# Fitting a nanobody to a GIY-YIG nuclease family protein

The surface this nanobody covers is made largely of loops, with aromatic side chains to pack against and charged groups nearby. It belongs to a GIY-YIG nuclease family protein from Pseudomonadota. All structures and outcomes here are computed rather than measured, so real binding may differ.

Target sequence: MTSETPGPKRTDGWVYVLSNPAWPGYVKVGSSLDARDRLRSYQTSSPFRDYTLECLVQVPDRRGFERSLHTALEGHRVGHTEWFRVHPQDVRNILNDMNKELP

Starting nanobody: QVQLVESGGGLVQPGGSLRLSCVDSRSYIRLSITNWYRQAPGKERELVAALDITGRTYYADSVKGRFTISRDNAKNTVYLQMRDLKPEDTAVYYCNLTSPEFDDGGPWGQGTQVTVSS

Here is the predicted structure of the unmutated complex.
Amino acid sequence: MTSETPGPKRTDGWVYVLSNPAWPGYVKVGSSLDARDRLRSYQTSSPFRDYTLECLVQVPDRRGFERSLHTALEGHRVGHTEWFRVHPQDVRNILNDMNKELP
Amino acid sequence: QVQLVESGGGLVQPGGSLRLSCVDSRSYIRLSITNWYRQAPGKERELVAALDITGRTYYADSVKGRFTISRDNAKNTVYLQMRDLKPEDTAVYYCNLTSPEFDDGGPWGQGTQVTVSS
């Protein structure tokens, strides 16, 4: 048997926005099936990784929503990373507008 | 390949002092946590000191009170002042930068050897 049929993939989950006082004016944007676990993993790494959860949104299509947020922030993207040079309040405003438009 | 240059290592007697320098040719030190690691033969690399852009510092317990990290932004340089050096401080010392510019993987220097021998 050369192929396997995996079980249904989960599309729902969380989109999160993190900041860190080590880098004021920057946020990191990602998505996860389990945002609590993801945040915990960020917090237990090296010194100065005292991340702050700025926004957390539960959505039916986490990767699609993350992609939409990345697109909205693309002009602020730091290189090829998932970091963006924006203030957290601006991202919260964008997220609130995007969340109001969810079906 | 080499984006950071460490210098200032050498051979010293126990109780001596050295000041290591880490120079960033692309001026990212102002935007980064600067980390000093060391690696002794046969041991894993360990973090000994760090300095973030806001001035917060970290020191490993084994070096507290003896090592001081500082930054000169005008020279794009971070220093590690090492005092009261002990044989167990013998290692290659590396600097490394962490910032959003590098996501989770910033540049490393080539290392500078510190040897403390009686």

Numbering is sequential along each chain and follows no antibody scheme. Residues belong to the binder unless marked as the target's.

Initially, CDR1 lies against target Ala22, Trp23 and Phe48. CDR2 gathers around target Ala22 and Phe48, with Arg56 reaching target Asp50, while framework Leu47 rests on target Pro47. CDR3 sets Pro100 against target Trp23, Tyr26 and Trp83, and pairs Asp103 and Asp104 with target Lys28. Each variant is made from, and compared with, the best design so far, called the incumbent.

## 1. p.Pro100Glu

With p.Pro100Glu in CDR3, predicted affinity is far lower. Proline packs against target Trp23, Tyr26 and Trp83, whereas the glutamate variant cannot be placed reliably. A flexible, charged side chain probably suits this aromatic cluster poorly. The starting design remains the incumbent.

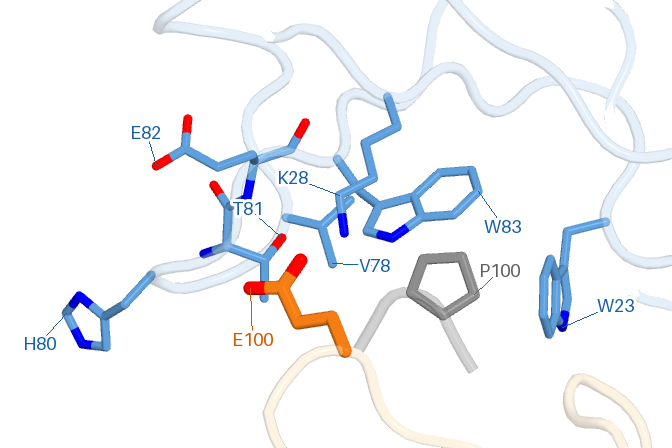
The p.Pro100Glu change overlaid on the incumbent's pose, with the old side chain gray, the new one orange, and target residues including Trp23 and Trp83 blue. Here and below, any dashes link polar atoms that lie close in one sampled model; the text counts only contacts that most of the models share.

## 2. p.Leu31Lys, p.Tyr58His and p.Asp103Gly

Combining p.Leu31Lys, p.Tyr58His and p.Asp103Gly, one in each CDR, leaves predicted affinity about the same. Histidine preserves tyrosine's ring packing on target Pro47 and Phe48. Position 31 loses its backbone hydrogen bond to target Trp23, and position 103 its salt bridge to target Lys28. Those bonds may be dispensable, unless the changes offset one another. None is kept.

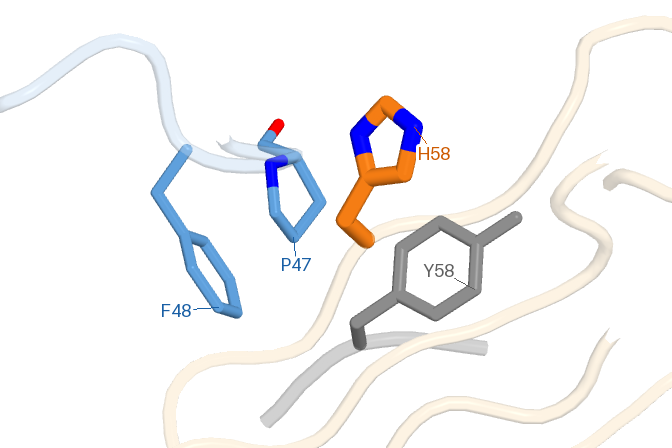
The p.Tyr58His change beside target Pro47 and Phe48.

## 3. p.Ile53Leu and p.Arg56Ile

The CDR2 pair p.Ile53Leu and p.Arg56Ile makes a far poorer predicted binder. In the incumbent, Ile53 touches target Ala22 and Pro24, while Arg56 lies on target Phe48 and pairs with target Asp50. The variant has no dependable pose. Removing the positive charge is a plausible cause, though the changes are not separated here.

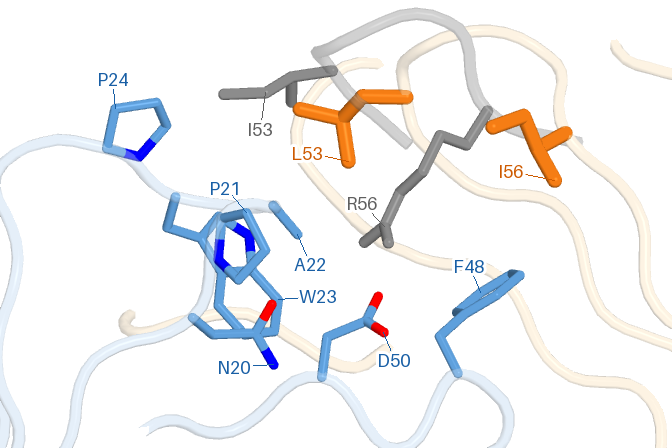
The p.Arg56Ile and p.Ile53Leu changes near target Ala22, Pro24, Phe48 and Asp50.

## 4. p.Ile33Val and p.Asp52Asn

A variant with p.Ile33Val in CDR1 and p.Asp52Asn in CDR2 is predicted to bind worse. The shorter valine still reaches target Trp23 but loses target Ala22 and Phe48. Asn52 keeps target Phe48 but also loses target Ala22. Thinner packing may explain the decline, and both changes are dropped.

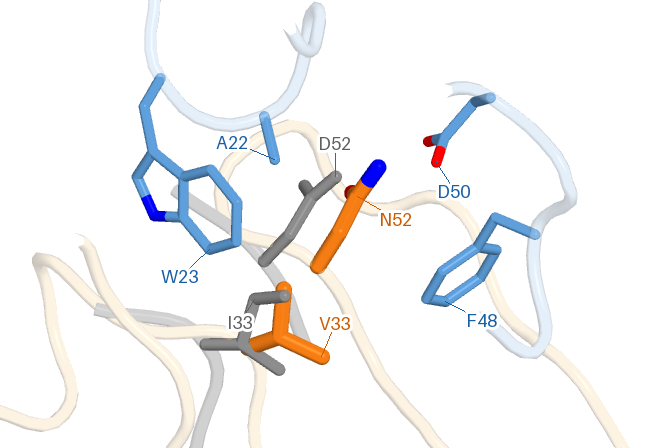
The p.Ile33Val and p.Asp52Asn changes with target Ala22, Trp23 and Phe48.

## 5. p.Tyr58Leu and p.Thr98Ile

Predicted affinity is higher with p.Tyr58Leu in CDR2 and p.Thr98Ile in CDR3. Leu58 holds target Phe48 while giving up target Pro47, and Ile98 packs against target Trp23 as threonine does. Nonpolar side chains may fit these rings well, but neither change can be credited alone. The gain comes despite Asp103 now lying near the like charge of target Glu82. Both changes enter the incumbent.

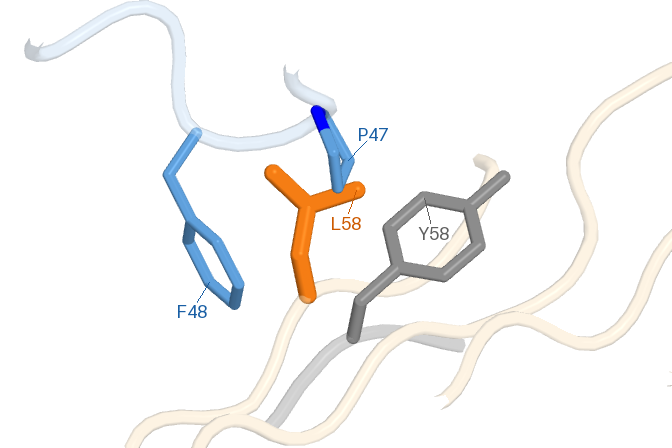
The p.Tyr58Leu change beside target Pro47 and Phe48.

## 6. p.Ser32Tyr and p.Thr57Trp

Introducing p.Ser32Tyr in CDR1 and p.Thr57Trp in CDR2 gives a much poorer predicted binder. Like the small residues they replace, the rings only graze target Trp23 and Phe48, respectively. Thr54 gains contact with target Pro24, but Pro100 loses a backbone hydrogen bond to target Thr81, and Glu101 leaves target Val78. The added bulk may shift the binder.

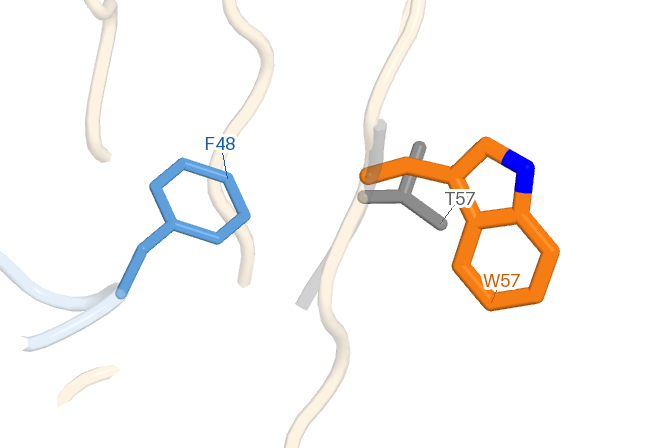
The p.Thr57Trp change near target Phe48.

## 7. p.Pro100Ser

The CDR3 variant p.Pro100Ser is predicted to bind far worse. No trustworthy complex emerges once serine replaces the proline lying against target Trp23, Tyr26 and Trp83. Because serine is neutral, charge alone cannot explain this position's sensitivity. Proline's nonpolar ring and restricted backbone probably matter.

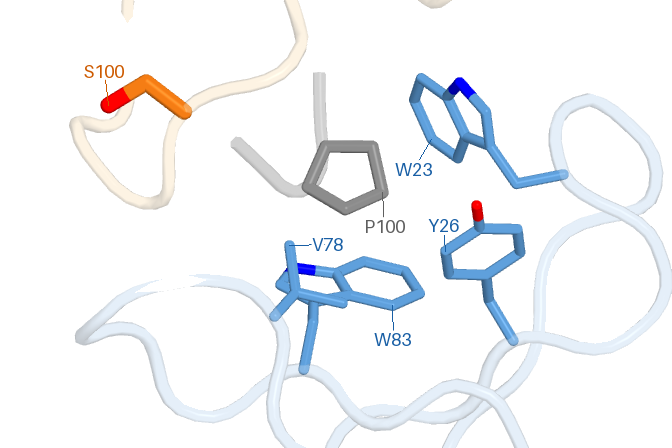
The p.Pro100Ser change overlaid on the incumbent's pose, with target Trp23, Tyr26, Val78 and Trp83.

## 8. p.Leu58Gly

With p.Leu58Gly in CDR2, predicted affinity is lower. Leucine packs against target Phe48, which glycine scarcely reaches. Removing the side chain likely leaves part of that ring uncovered and may loosen the backbone. Leu58 stays.

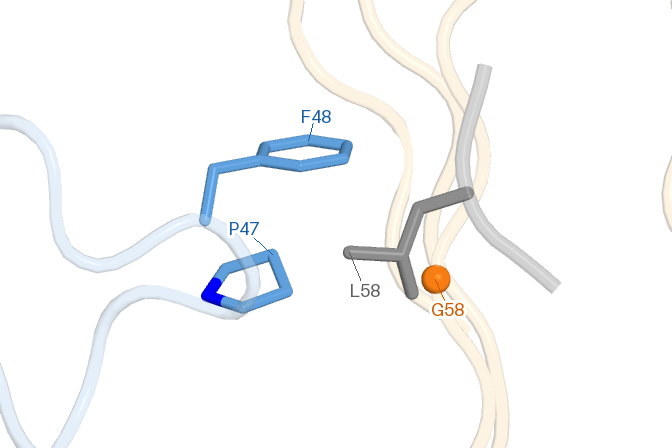
The p.Leu58Gly change beside target Pro47 and Phe48.

## 9. p.Pro100Thr

The change p.Pro100Thr yields a poorer predicted binder. Threonine retains the aromatic contacts and the backbone hydrogen bond to target Thr81. Elsewhere in CDR3, Asp103 gains a backbone hydrogen bond to target Lys28, and Glu101 loses target Val78. Threonine's methyl group may replace some of proline's nonpolar surface without supplying its rigidity.

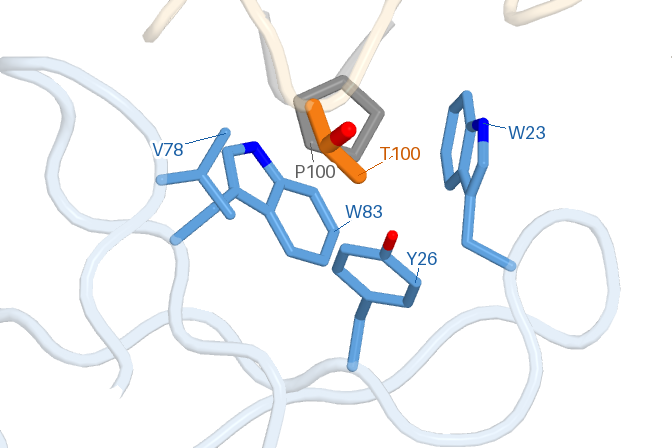
The p.Pro100Thr change among target Trp23, Tyr26, Val78 and Trp83.

## 10. p.Leu31Asp, p.Ser99Pro and p.Asp103Ile

Together, p.Leu31Asp in CDR1 and p.Ser99Pro and p.Asp103Ile in CDR3 make predicted affinity far lower. In the incumbent, Leu31 makes a backbone hydrogen bond to target Trp23, Ser99 skims that residue, and Asp103 engages target Lys28, Thr81 and Glu82. The variant's placement is uncertain. A second proline beside Pro100 could distort the loop, but any of the changes may contribute.

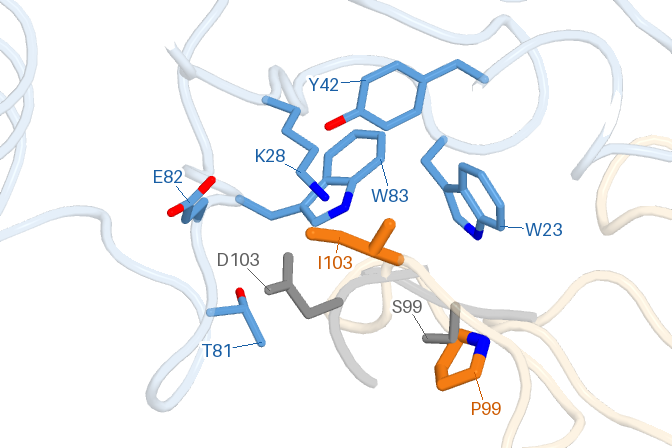
The p.Asp103Ile and p.Ser99Pro changes overlaid on the incumbent's pose, near target Trp23, Lys28 and Thr81.

## 11. p.Asp52Thr, p.Glu101Ala and p.Asp103Ser

The variant carrying p.Asp52Thr, p.Glu101Ala and p.Asp103Ser is predicted to bind much worse. The original residues contact target Ala22 and Phe48 from CDR2, and target Val78 and Lys28 from CDR3. Three negative charges disappear at once, but without a reliable pose the contacts cannot identify a cause.

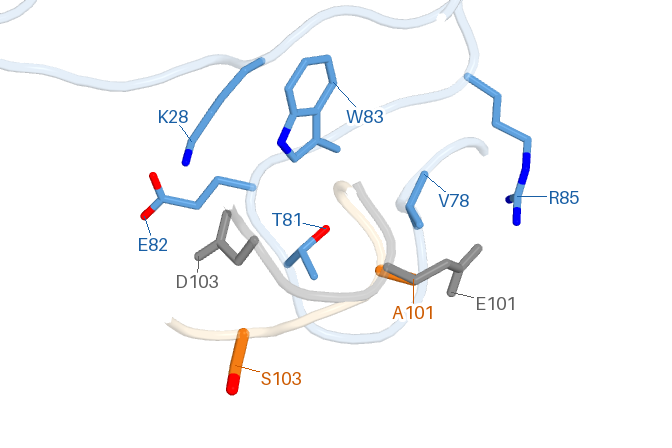
The p.Asp103Ser and p.Glu101Ala changes overlaid on the incumbent's pose, near target Lys28, Val78 and Thr81.

## 12. p.Leu51Ile, p.Thr57Ser and p.Ser99Thr

Predicted affinity is lower after p.Leu51Ile and p.Thr57Ser in CDR2 and p.Ser99Thr in CDR3. All three positions only brush the target, before and after. However, Ile33 loses target Ala22, Pro100 its hydrogen bond to target Thr81, and Glu101 its contact with target Val78. Even conservative changes can apparently reposition other residues.

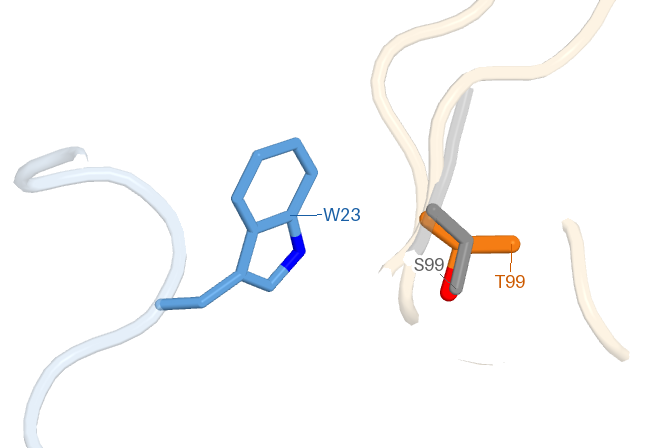
The p.Ser99Thr change beside target Trp23.

## 13. p.Arg56Leu and p.Asp104Leu

Pairing p.Arg56Leu in CDR2 with p.Asp104Leu in CDR3 produces a far poorer predicted binder. The incumbent's Arg56 forms a salt bridge with target Asp50, while Asp104 pairs with target Lys28, touches target Tyr42 and hydrogen-bonds to target Trp83. Leucine side chains can make none of these polar bonds, which may be why no convincing pose appears.

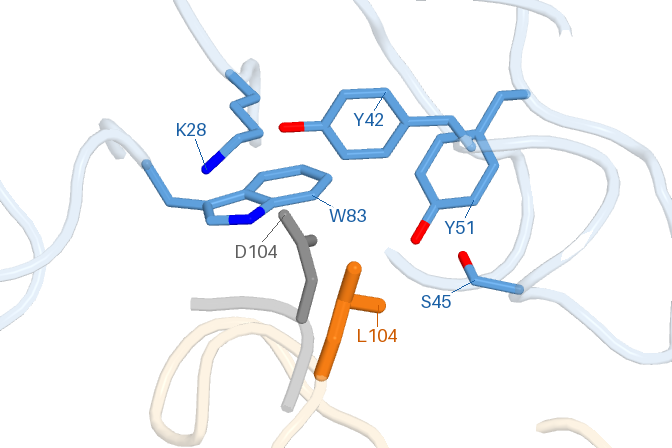
The p.Asp104Leu change near target Lys28, Tyr42 and Trp83.

## 14. p.Arg56Leu

With p.Arg56Leu alone, the nanobody is predicted to bind far worse. Leucine still lies against target Phe48, but the salt bridge to target Asp50 is gone. Ile53 and Glu101 also lose packing, although Asn35 gains target Pro47. This isolates position 56 and suggests that nonpolar contact cannot substitute for arginine's charge and reach.

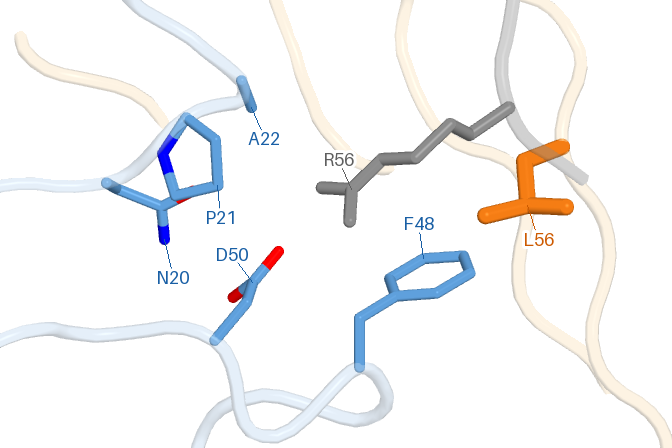
The p.Arg56Leu change with target Ala22, Phe48 and Asp50.

## 15. p.Leu51Ile, p.Arg56Asn and p.Asp103Thr

The combination p.Leu51Ile, p.Arg56Asn and p.Asp103Thr has much lower predicted affinity. Position 51 remains peripheral, and Thr103 keeps only its packing on target Thr81. The short, neutral Asn56 loses target Asp50 and hardly meets target Phe48. Given variant 14, losing arginine is probably the main cost. Variant 5 remains the incumbent.

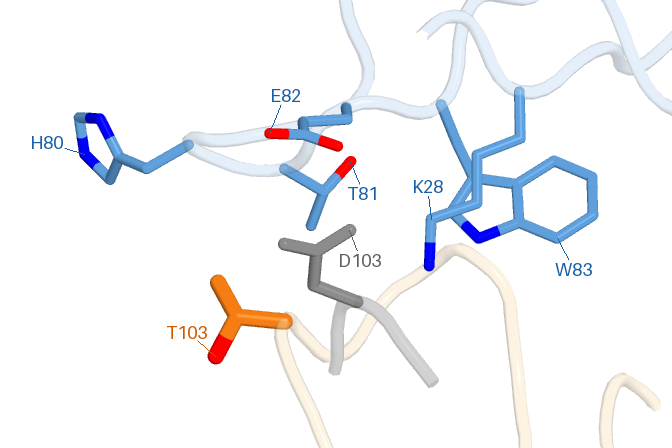
The p.Asp103Thr change near target Lys28, Thr81 and Glu82.

## 16. p.Ile98Glu

The CDR3 change p.Ile98Glu makes a better predicted binder. Glutamate keeps isoleucine's contact with target Trp23 and adds packing and a hydrogen bond to target Ser46. Its methylene groups appear to serve the ring while its carboxylate finds a polar partner. Asn35 gains target Pro47, and Glu101 loses its packing on target Val78. This variant becomes the incumbent.

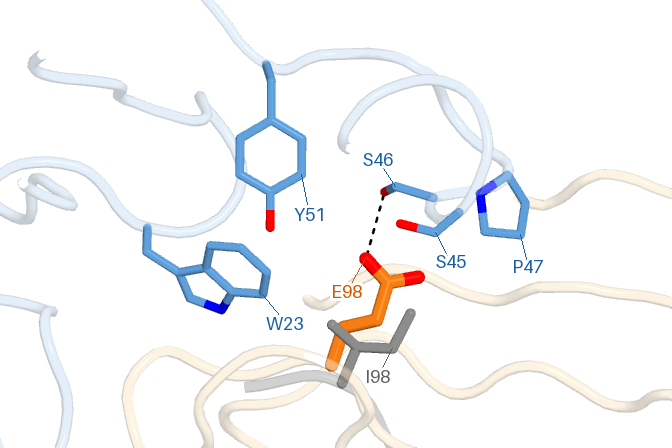
The p.Ile98Glu change with target Trp23, Ser46 and Pro47.

## 17. p.Asp52Ser, p.Ile53Thr and p.Glu101Ala

With p.Asp52Ser and p.Ile53Thr in CDR2 and p.Glu101Ala in CDR3, the nanobody is predicted to bind better. Thr53 preserves packing on target Ala22 and adds a hydrogen bond to its backbone. Ser52 maintains contact with target Phe48, and position 101 stays marginal. The new bond is a reasonable explanation, although no variant isolates it. All three changes carry forward.

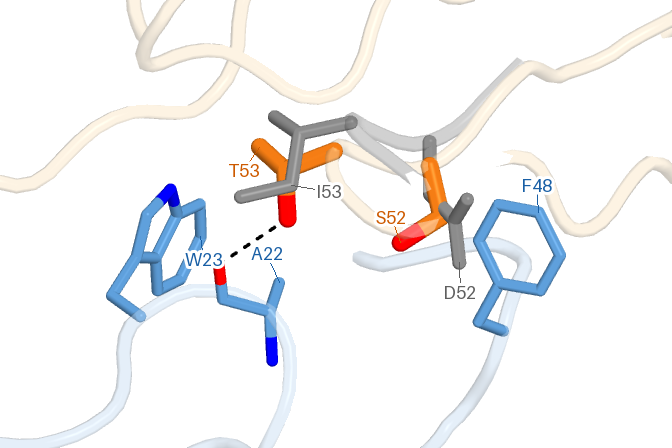
The p.Ile53Thr and p.Asp52Ser changes beside target Ala22, Trp23 and Phe48.

## 18. p.Thr34Val and p.Asp103Ser

Predicted affinity is essentially unchanged by p.Thr34Val in CDR1 and p.Asp103Ser in CDR3. Neither residue at position 34 contacts the target consistently. Ser103 gives up the salt bridge to target Lys28 and the hydrogen bond to the backbone of target Glu82, and Pro100 loses target Val78. Asp104 may be a sufficient partner for that lysine. The incumbent stands.

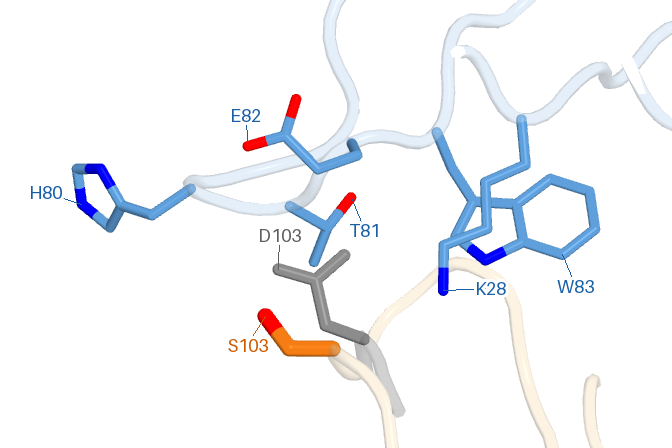
The p.Asp103Ser change near target Lys28, His80 and Thr81.

## 19. p.Thr53Ile and p.Glu98Lys

Applying p.Thr53Ile in CDR2 and p.Glu98Lys in CDR3 leaves predicted affinity far lower. The changes replace the side chains that hydrogen-bond to target Ala22 and Ser46, and the complex can no longer be modelled with confidence. Since earlier incumbents accommodate Ile53, the charge reversal at position 98 is the likelier cause. Neither change is kept.

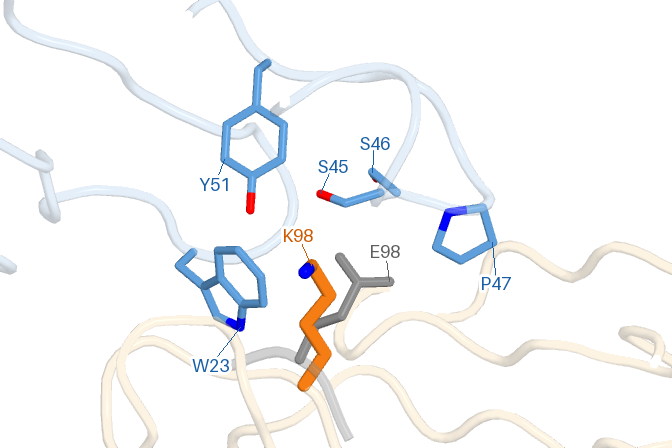
The p.Glu98Lys change with target Trp23, Ser46 and Pro47.

## The resulting design

Variant 17 is the best overall, with a confidently modelled interface and far higher predicted affinity than the start. Its net changes are p.Asp52Ser, p.Ile53Thr, p.Tyr58Leu, p.Thr98Glu and p.Glu101Ala.

Final nanobody: QVQLVESGGGLVQPGGSLRLSCVDSRSYIRLSITNWYRQAPGKERELVAALSTTGRTLYADSVKGRFTISRDNAKNTVYLQMRDLKPEDTAVYYCNLESPAFDDGGPWGQGTQVTVSS

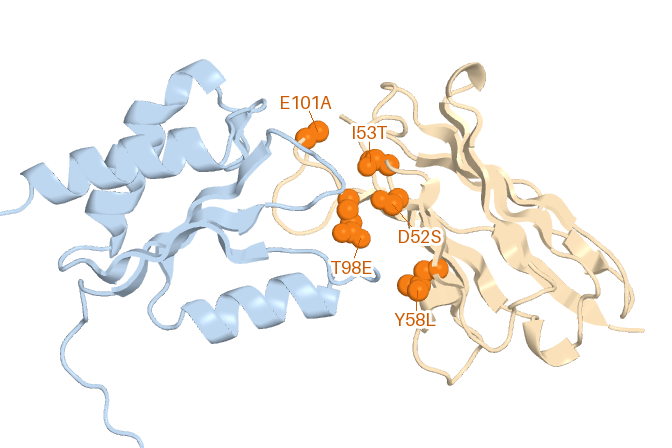
The whole final complex, with the target pale blue, the binder pale orange, and side chains that differ from the start as orange spheres.

## What this target wants from a binder

The predictions favor close packing around the target's aromatic residues. Proline at position 100 suits target Trp23, Tyr26 and Trp83 better than any replacement tried. Target Phe48 favors a side chain with nonpolar surface at position 58, such as leucine, and probably the full reach of Ile33.

Around that packing, they favor well-placed polar groups. Arginine at position 56 both covers target Phe48 and pairs with target Asp50. Glutamate at position 98 likewise lies against target Trp23 while bonding to target Ser46. Thr53, bonded to the backbone of target Ala22, and Asp104, finally paired with target Lys28 and Arg38, also look useful, though neither is tested alone. By contrast, Asp103 can give up its salt bridge at little predicted cost in some combinations.

The predictions argue against replacing Pro100 or Arg56 and against stripping position 58 to glycine. On the less direct evidence of combined changes, they also disfavor lysine at position 98 and bulky rings at positions 32 and 57.